# Nanobody mutations against a TACK group class I SAM-dependent methyltransferase

Target methyltransferase: MKVFYKPSKIDVMMKYNLTSRGYDELYGEEQIEKCLEVRREIKTLKDKTVLDIGCGTGIIEGMLLEAKHIIGLDISIEMIKIAKNKYKGDYVISWINADAENLPIKSESIDISLMITVMQNIPNPLNALREIERTLKIGGEAIVTYPKAHYKPEEILEDTSKLEFLKNIGFKTTCTKDIIVKLKNGGIGKRNLYKD

Starting nanobody, numbered sequentially rather than by an antibody scheme: QVQLVESGGGLVQAGDSLTLSCAASGRTHIINFMGWFRQHPGKEREFVASINSFGGRTYYADSVKGRFTISRDDVKNMVYLQMNSLKPEDTAVYYCAAALPGYNPRDPEGYLYWGQGTQVTVSS

Structure prediction before any mutation:
């Protein structure tokens, strides 16, 4: 479980290892509004398995509780501990400490993947997008957000055009600080049926 | 940013039913859970019931499960607690509370907005 984060990001996350309420108050209203906007892009959670990549302390998980299964994944074990404690009890949430560039998730097993305000902190963003592509079921969708301060729509289109099966199906430039991108696994590419 | 106003408390006899209401106003779109807590004299607030704004999933304390029902009216921004088969040990001040996303629905520390409370007294 070796991960390449920018050193300042790791130091900040360690510094804010407070109670879950203290952490959420620091990232507060703006992060909640981003999560609400992402939630509106999801039409149904019934019978869905949802993967939240970079889940932090689990802000959006409270909006996803009707899903069949939720997987919260973060590089920080301290964030996972906070999130797990917040949702202990009768929730159907699994928590994984892992790297977005190498997901410990079976291929074609996820219905909906989320990555909210995480892309700017990933050393090799295309690797994370390829892992989303690999783990999504055919017809599965991903919602990925990009901070406007770091990305323009043209750059996002260029990066997503490099994906073989995962197609950009829309942009939303809302009044939040992030661009919301919807992607769908079309499953159009060939697979070697004799190679297993 | 969110204001909560409870109503419906009062004095009833054991076995009676009572409905509490909670009106929410302000920035209600950010609320993830609306819940009811109660406080017995000299005790800390304890969880009673809550309802999720995203799909209406409900949670109950074991002590009230099967007797109390939480519900909501999204158009009116109202949450209700129907309390049936009331017992003297249900006597408490009942508080409406609201939590933002990312908080445990059962933990009072996760609720940022609180009403003033309404007294429920159940006599034998």
């Amino acid at each position: 479980m070796k991960v390449f984060y920018k050193p300042s990001k790791i130091d900040v996350m360690m510094k804010y290892n407070l109670t879950s309420r203290g952490y959420d108050e620091l990232y507060g209203e703006e992060q909640i509004e981003k999560c609400l906007e992402v939630r509106r892009e999801i039409k149904t959670l019934k019978d869905k398995t949802v993967l939240d990549i970079g889940c932090g302390t689990g802000i959006i998980e409270g909006m996803l509780l009707e899903a069949k299964h939720i997987i919260g994944l973060d590089i920080s074990i301290e964030m996972i501990k906070i999130a797990k404690n917040k949702y202990k009890g009768d929730y159907v949430i699994s928590w994984i400490n892992a790297d977005a560039e190498n997901l410990p998730i079976k291929s074609e097993s996820i219905d909906i993947s989320l990555m909210i305000t995480v892309m700017q902190n990933i050393p090799n963003p295309l690797n994370a997008l390829r892992e989303i592509e690999r783990t999504l079921k055919i017809g599965g969708e991903a919602i990925v957000t990009y901070p406007k301060a770091h990305y323009k729509p043209e750059e996002i289109l260029e990066d997503t055009s490099k994906l073989e099966f995962l197609k950009n199906i829309g942009f939303k430039t809302t009044c939040t600080k992030d661009i919301i991108v919807k992607l769908k696994n079309g499953g159009i590419g060939k697979r070697n049926l004799y190679k297993d | 940013q969110v204001q909560l106003v409870e109503s419906g408390g009062g004095l009833v006899q054991a076995g009676d039913s009572l409905t509490l209401s909670c009106a929410a106003s302000g920035r209600t779109h950010i609320i993830n859970f609306m819940g009811w807590f109660r406080q017995h004299p000299g005790k800390e607030r304890e969880f009673v019931a809550s309802i999720n704004s995203f799909g209406g999933r409900t949670y109950y304390a074991d002590s009230v499960k099967g007797r109390f029902t939480i519900s909501r009216d999204d158009v009116k921004n109202m949450v209700y607690l129907q309390m049936n088969s009331l017992k003297p040990e249900d006597t408490a001040v009942y508080y409406c509370a609201a939590a933002l996303p990312g908080y445990n629905p059962r933990d009072p520390e996760g609720y940022l907005y609180w009403g003033q409370g309404t007294q429920v007294t159940v006599s034998s």

All structures and binding outcomes here are computed predictions, with no affinity measurements behind them.

## Y59D

Y59D was predicted to bind worse than the starting design. In the binder's CDR2, Y59 had packed against target Y91, and with aspartate there was no reliable binding pose. Aspartate probably gave up useful aromatic surface while bringing negative charge near target D90.

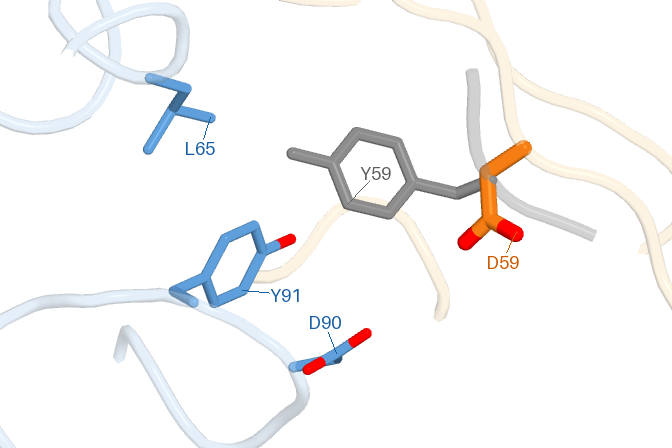
Y59D near target L65, D90 and Y91, with the old side chain gray, the new one orange and target residues blue. Dashes in these pictures mark polar contacts in a single prediction; the text follows the consensus of the predictions, so the two can differ.

## R57K/L112Q

R57K/L112Q was predicted to bind better and became the running best. In CDR2, R57 had hydrogen-bonded to the backbone of target D90, whereas K57 formed a salt bridge with its side chain. In CDR3, Q112 lost the leucine's packing against target R21. The charge pair is a plausible source of the gain, but neither mutation was tested alone.

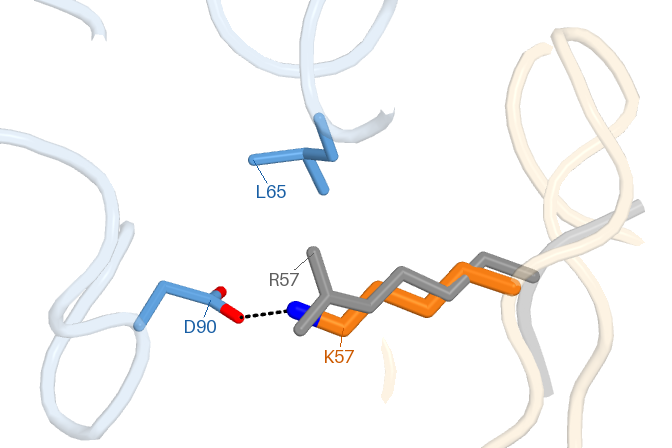
R57K beside target L65 and D90.

## F33R/G102Q

Predicted binding was far worse for F33R/G102Q, which had no dependable pose. F33 in CDR1 had rested against target L65, a hydrophobic partner poorly suited to arginine. In CDR3, the backbone of G102 had hydrogen-bonded to target K86. Either replacement could have disrupted the interface.

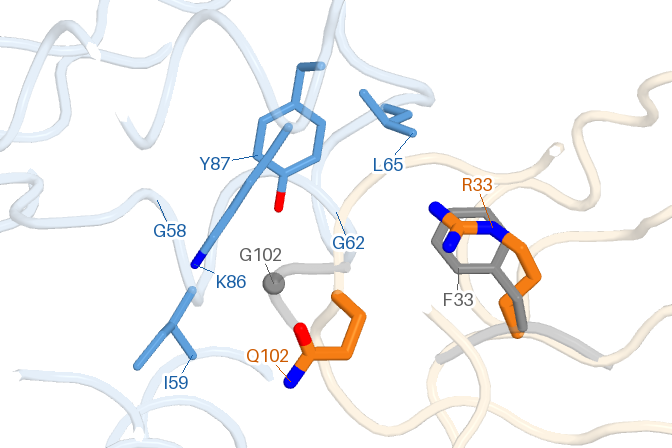
F33R/G102Q laid onto the earlier design's pose, with target G58, I59, G62, L65, K86 and Y87.

## L100W/G102Q

L100W/G102Q was also predicted to bind far worse, and its placement was uncertain. CDR3's L100 had packed against target I32, where tryptophan may have been too bulky. However, this variant shared G102Q with the previous one, making the loss of glycine a common suspect.

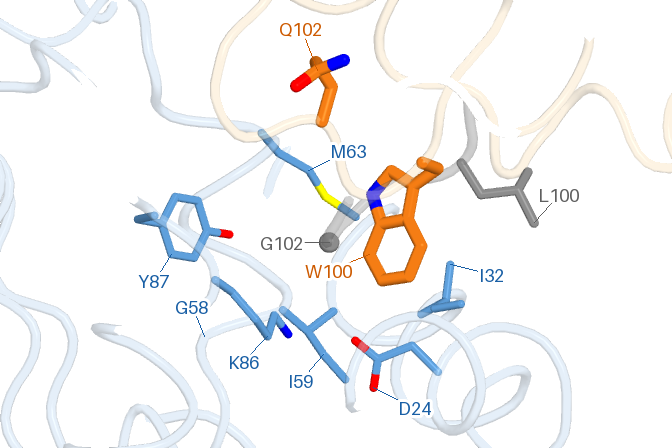
L100W/G102Q near target I32, G58, I59 and K86.

## I30P/N52D

With I30P/N52D, the nanobody was predicted to bind far worse and found no convincing pose. I30 in CDR1 had only grazed target E33 and L36, while N52 in CDR2 had hydrogen-bonded to the backbone of target G62. Proline could have distorted CDR1, and aspartate lacks the amide with which asparagine donates hydrogen bonds.

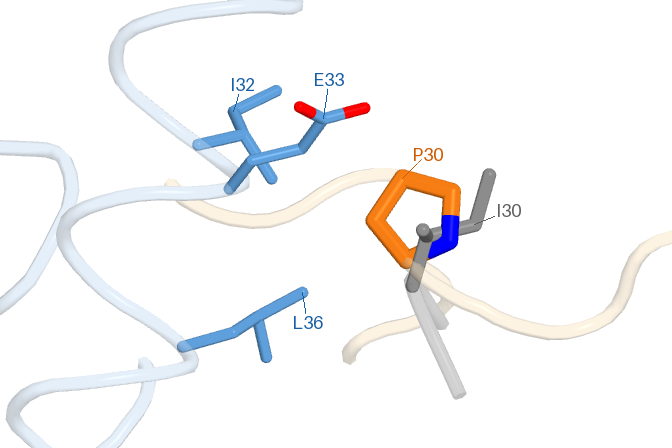
I30P beside target I32, E33 and L36.

## I30V/L100E

I30V/L100E was predicted to bind about as well as the running best and was not kept. V30 remained at the fringe, and E100 still packed against target I32, presumably through its methylene groups. Binder G102 gained a backbone hydrogen bond to target I59, and binder N104 gained bonds to the backbones of target K86 and K88, with no net benefit.

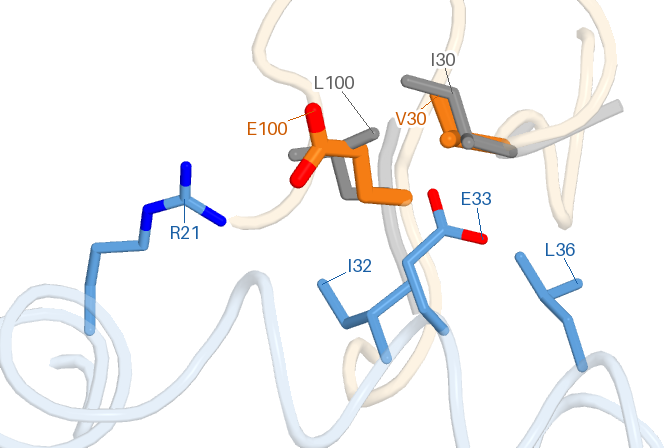
I30V/L100E with target R21, I32, E33 and L36.

## F54Y/N104D

F54Y/N104D was predicted to bind worse. In CDR2, Y54 kept the phenylalanine's packing against target L36, R39 and M63. In CDR3, N104 had only brushed target N85 and K86, whereas D104 hydrogen-bonded to target Y91. Binder K57, Y59 and P105 also gained contacts, so the contacts did not explain the decline.

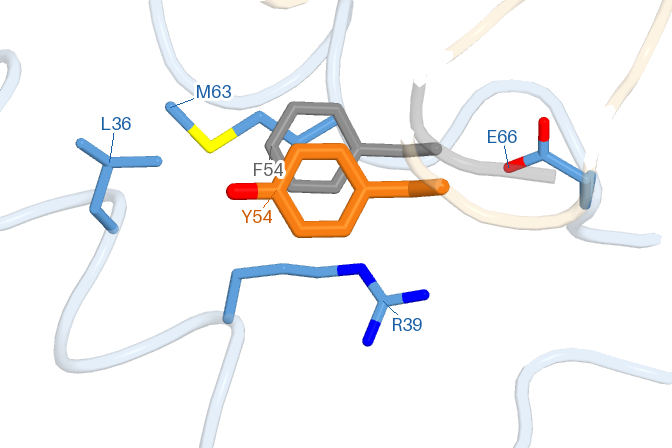
F54Y against target L36, R39, M63 and E66.

## F54V/G102T

The prediction for F54V/G102T was far worse binding, without a trustworthy pose. Valine was probably too short to span target L36, R39 and M63 as the ring had. Threonine replaced the glycine bonded to target K86, so the two effects could not be separated.

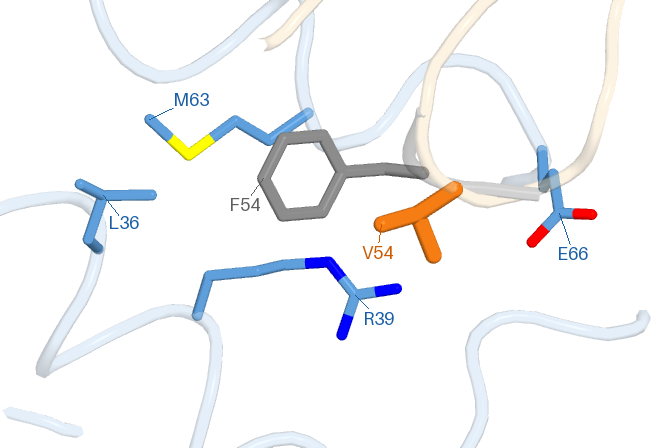
F54V laid onto the earlier design's pose, near target L36, R39, M63 and E66.

## G102A

G102A alone was predicted to bind far worse and left no reliable pose. Alanine retains the backbone groups that could bond to target K86 and adds only a methyl group. This suggests either that there was no room for a side chain or that CDR3 needed a conformation accessible mainly to glycine. Losing G102 may therefore have been enough to undermine the earlier pairs that replaced it.

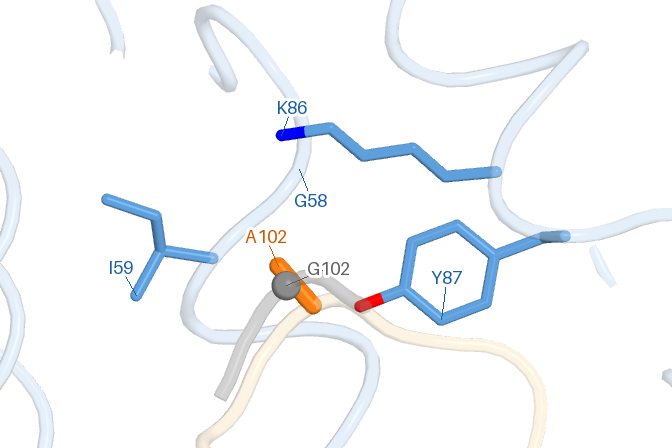
G102A among target G58, I59, K86 and Y87.

## N104Q

N104Q was predicted to bind worse. The longer amide packed against target K86 and Y91 and hydrogen-bonded to Y91, while binder G102 and P105 gained contacts with target I59 and Y91, respectively. The pose also shifted, so these additions may have come at a cost to the overall fit.

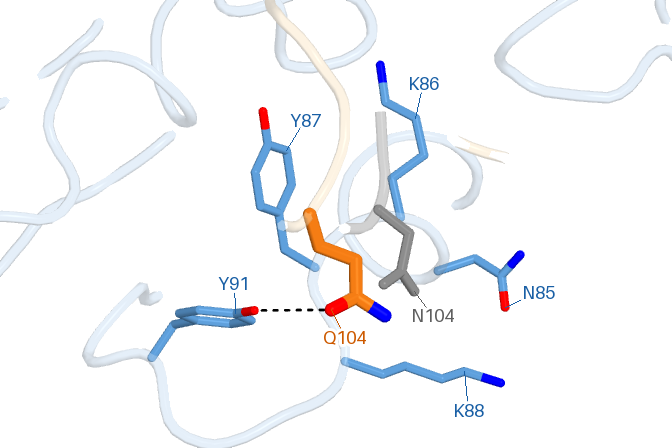
N104Q near target N85, K86, K88 and Y91.

## N104R

Worse binding was likewise predicted for N104R. Arginine packed against target K86 and hydrogen-bonded to the backbone of target N85, both residues that asparagine had scarcely reached. These added contacts offered no explanation for the loss.

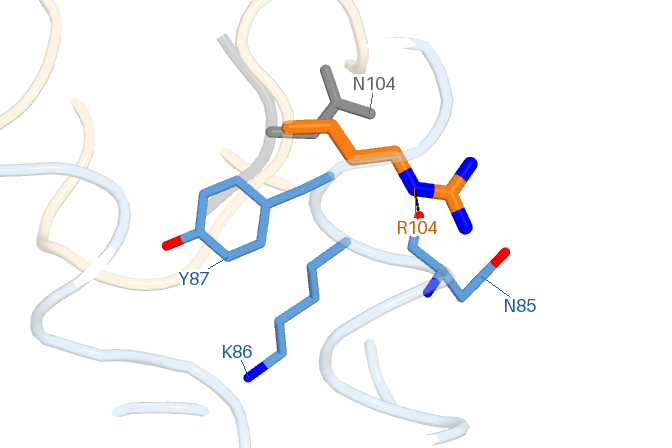
N104R beside target N85, K86 and Y87.

## H29R

H29R left predicted binding essentially unchanged and was not carried forward. In CDR1, the histidine's hydrogen bond to target E33 became a salt bridge, but the arginine also lay close to target R40. Attraction and repulsion may have cancelled on this helical surface of mixed charge.

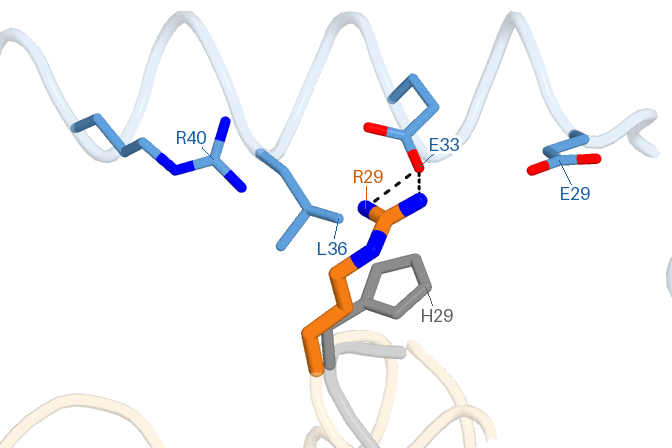
H29R with the old binder laid onto the new pose, near target E29, E33, L36 and R40.

## A99N/N104R

A99N/N104R was predicted to bind better and became the running best, retaining R57K/L112Q. Neither alanine nor asparagine at CDR3 position 99 made a lasting target contact. R104 packed against target K86, binder K57 gained a hydrogen bond to the backbone of target L65, and binder Y59 regained its packing on target Y91.

Because N104R alone had fared worse, A99N made the difference in this pairing, perhaps by reshaping CDR3. Whether it would help without R104 was not tested.

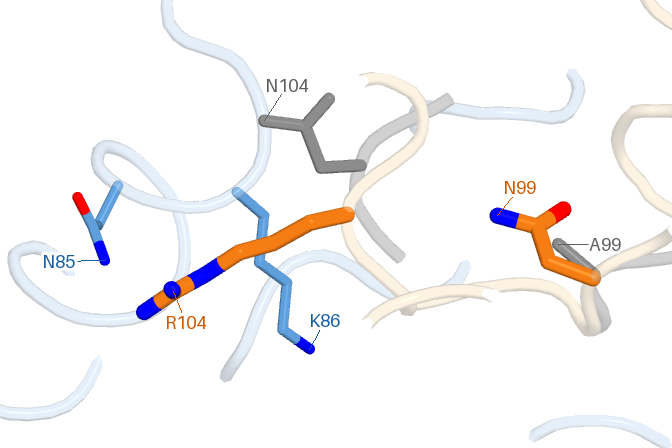
A99N/N104R with target N85 and K86.

## G55S/G102V

G55S/G102V was predicted to bind far worse than the new running best and had no well-defined pose. G55 in CDR2 had only skimmed target E66, while G102 had again bonded to target K86. Given the alanine result, valine at 102 was probably sufficient to cause the loss, leaving the effect of G55S unknown.

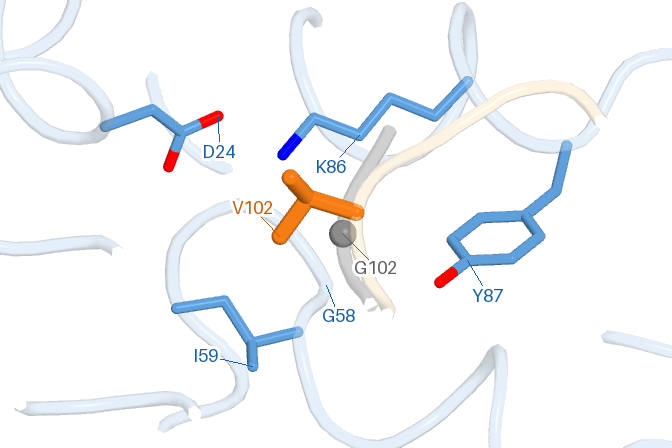
G102V near target G58, I59, K86 and Y87.

## Y59K/L100F

For Y59K/L100F, predicted binding was far worse and the pose unresolved. The mutations replaced the tyrosine lying against target Y91 and the leucine lying against target I32. Both variants that removed Y59 fared poorly despite introducing opposite charges, hinting that the ring mattered. Crowding by F100 could also have contributed.

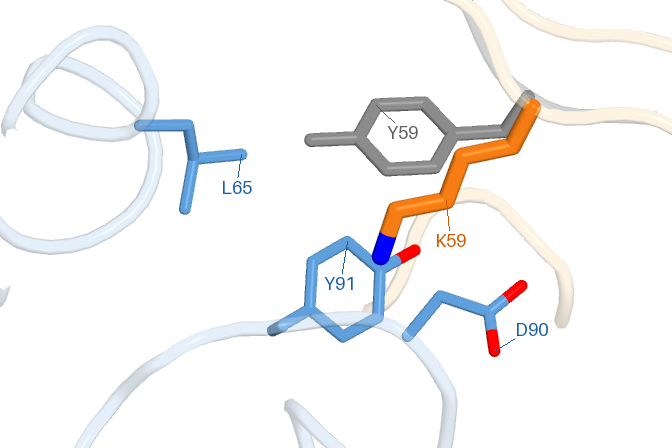
Y59K laid onto the earlier design's pose, near target L65, D90 and Y91.

## Y103R

Y103R was predicted to bind better and became the running best. By this stage, Y103 in CDR3 had no persistent target contact, and arginine made only glancing contact with target D24 and E25. A positive charge near this acidic patch probably helped through longer-range attraction, although no salt bridge appeared.

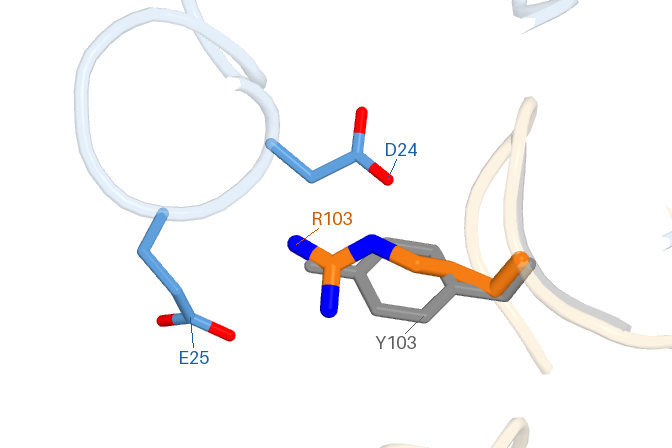
Y103R near target D24 and E25.

## N52L/P101W

N52L/P101W was predicted to bind far worse and yielded no credible pose. Leucine could not reproduce N52's side-chain hydrogen bonding at the backbone of target G62. Tryptophan replaced a compact CDR3 proline that had nestled against target I32 and M63, and may have been too large. Neither effect was isolated.

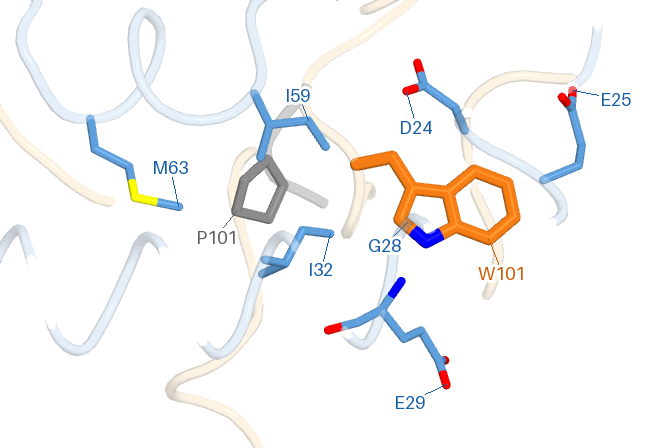
P101W among target E29, I32, I59 and M63.

## The overall best design

The best design carried R57K/A99N/Y103R/N104R/L112Q. It was predicted to bind far better than the starting nanobody, with a confidently modelled interface.

Final sequence: QVQLVESGGGLVQAGDSLTLSCAASGRTHIINFMGWFRQHPGKEREFVASINSFGGKTYYADSVKGRFTISRDDVKNMVYLQMNSLKPEDTAVYYCAANLPGRRPRDPEGYQYWGQGTQVTVSS

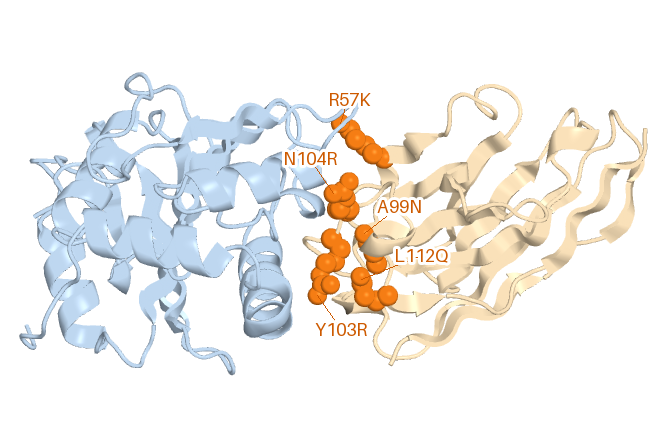
The final complex, with the target pale blue, the binder pale orange and side chains that differ from the start as orange spheres.

## What the predictions favor against this target

The predictions favored keeping glycine at binder position 102, with its backbone bonded to target K86. Every variant that replaced it fared far worse, even with alanine alone.

Around it, the modelled interface rested on hydrophobic packing. Binder L100 and P101 covered target I32, P101 and F54 met target M63, and F54 also reached target L36 and R39. Binder F33 lay against target L65, and binder Y59 and P105 against target Y91. Binder N32 and N52 bonded to the backbone of target G62. Retaining these rings and amides, and avoiding bulky aromatics at 100 and 101, was the safer course, though most of that evidence came from paired mutations.

Positive charge appeared useful near acidic target residues: binder R27 paired with target E33, and binder R103 approached target D24 and E25. Lysine at 57 was favored alongside Q112, though it ended up against target L65 rather than paired with D90. Arginine at 29, near target R40, brought no gain, and R104, near target K88, was favored only together with N99. Extra contacts at position 104 were not in themselves a sign of better predicted binding.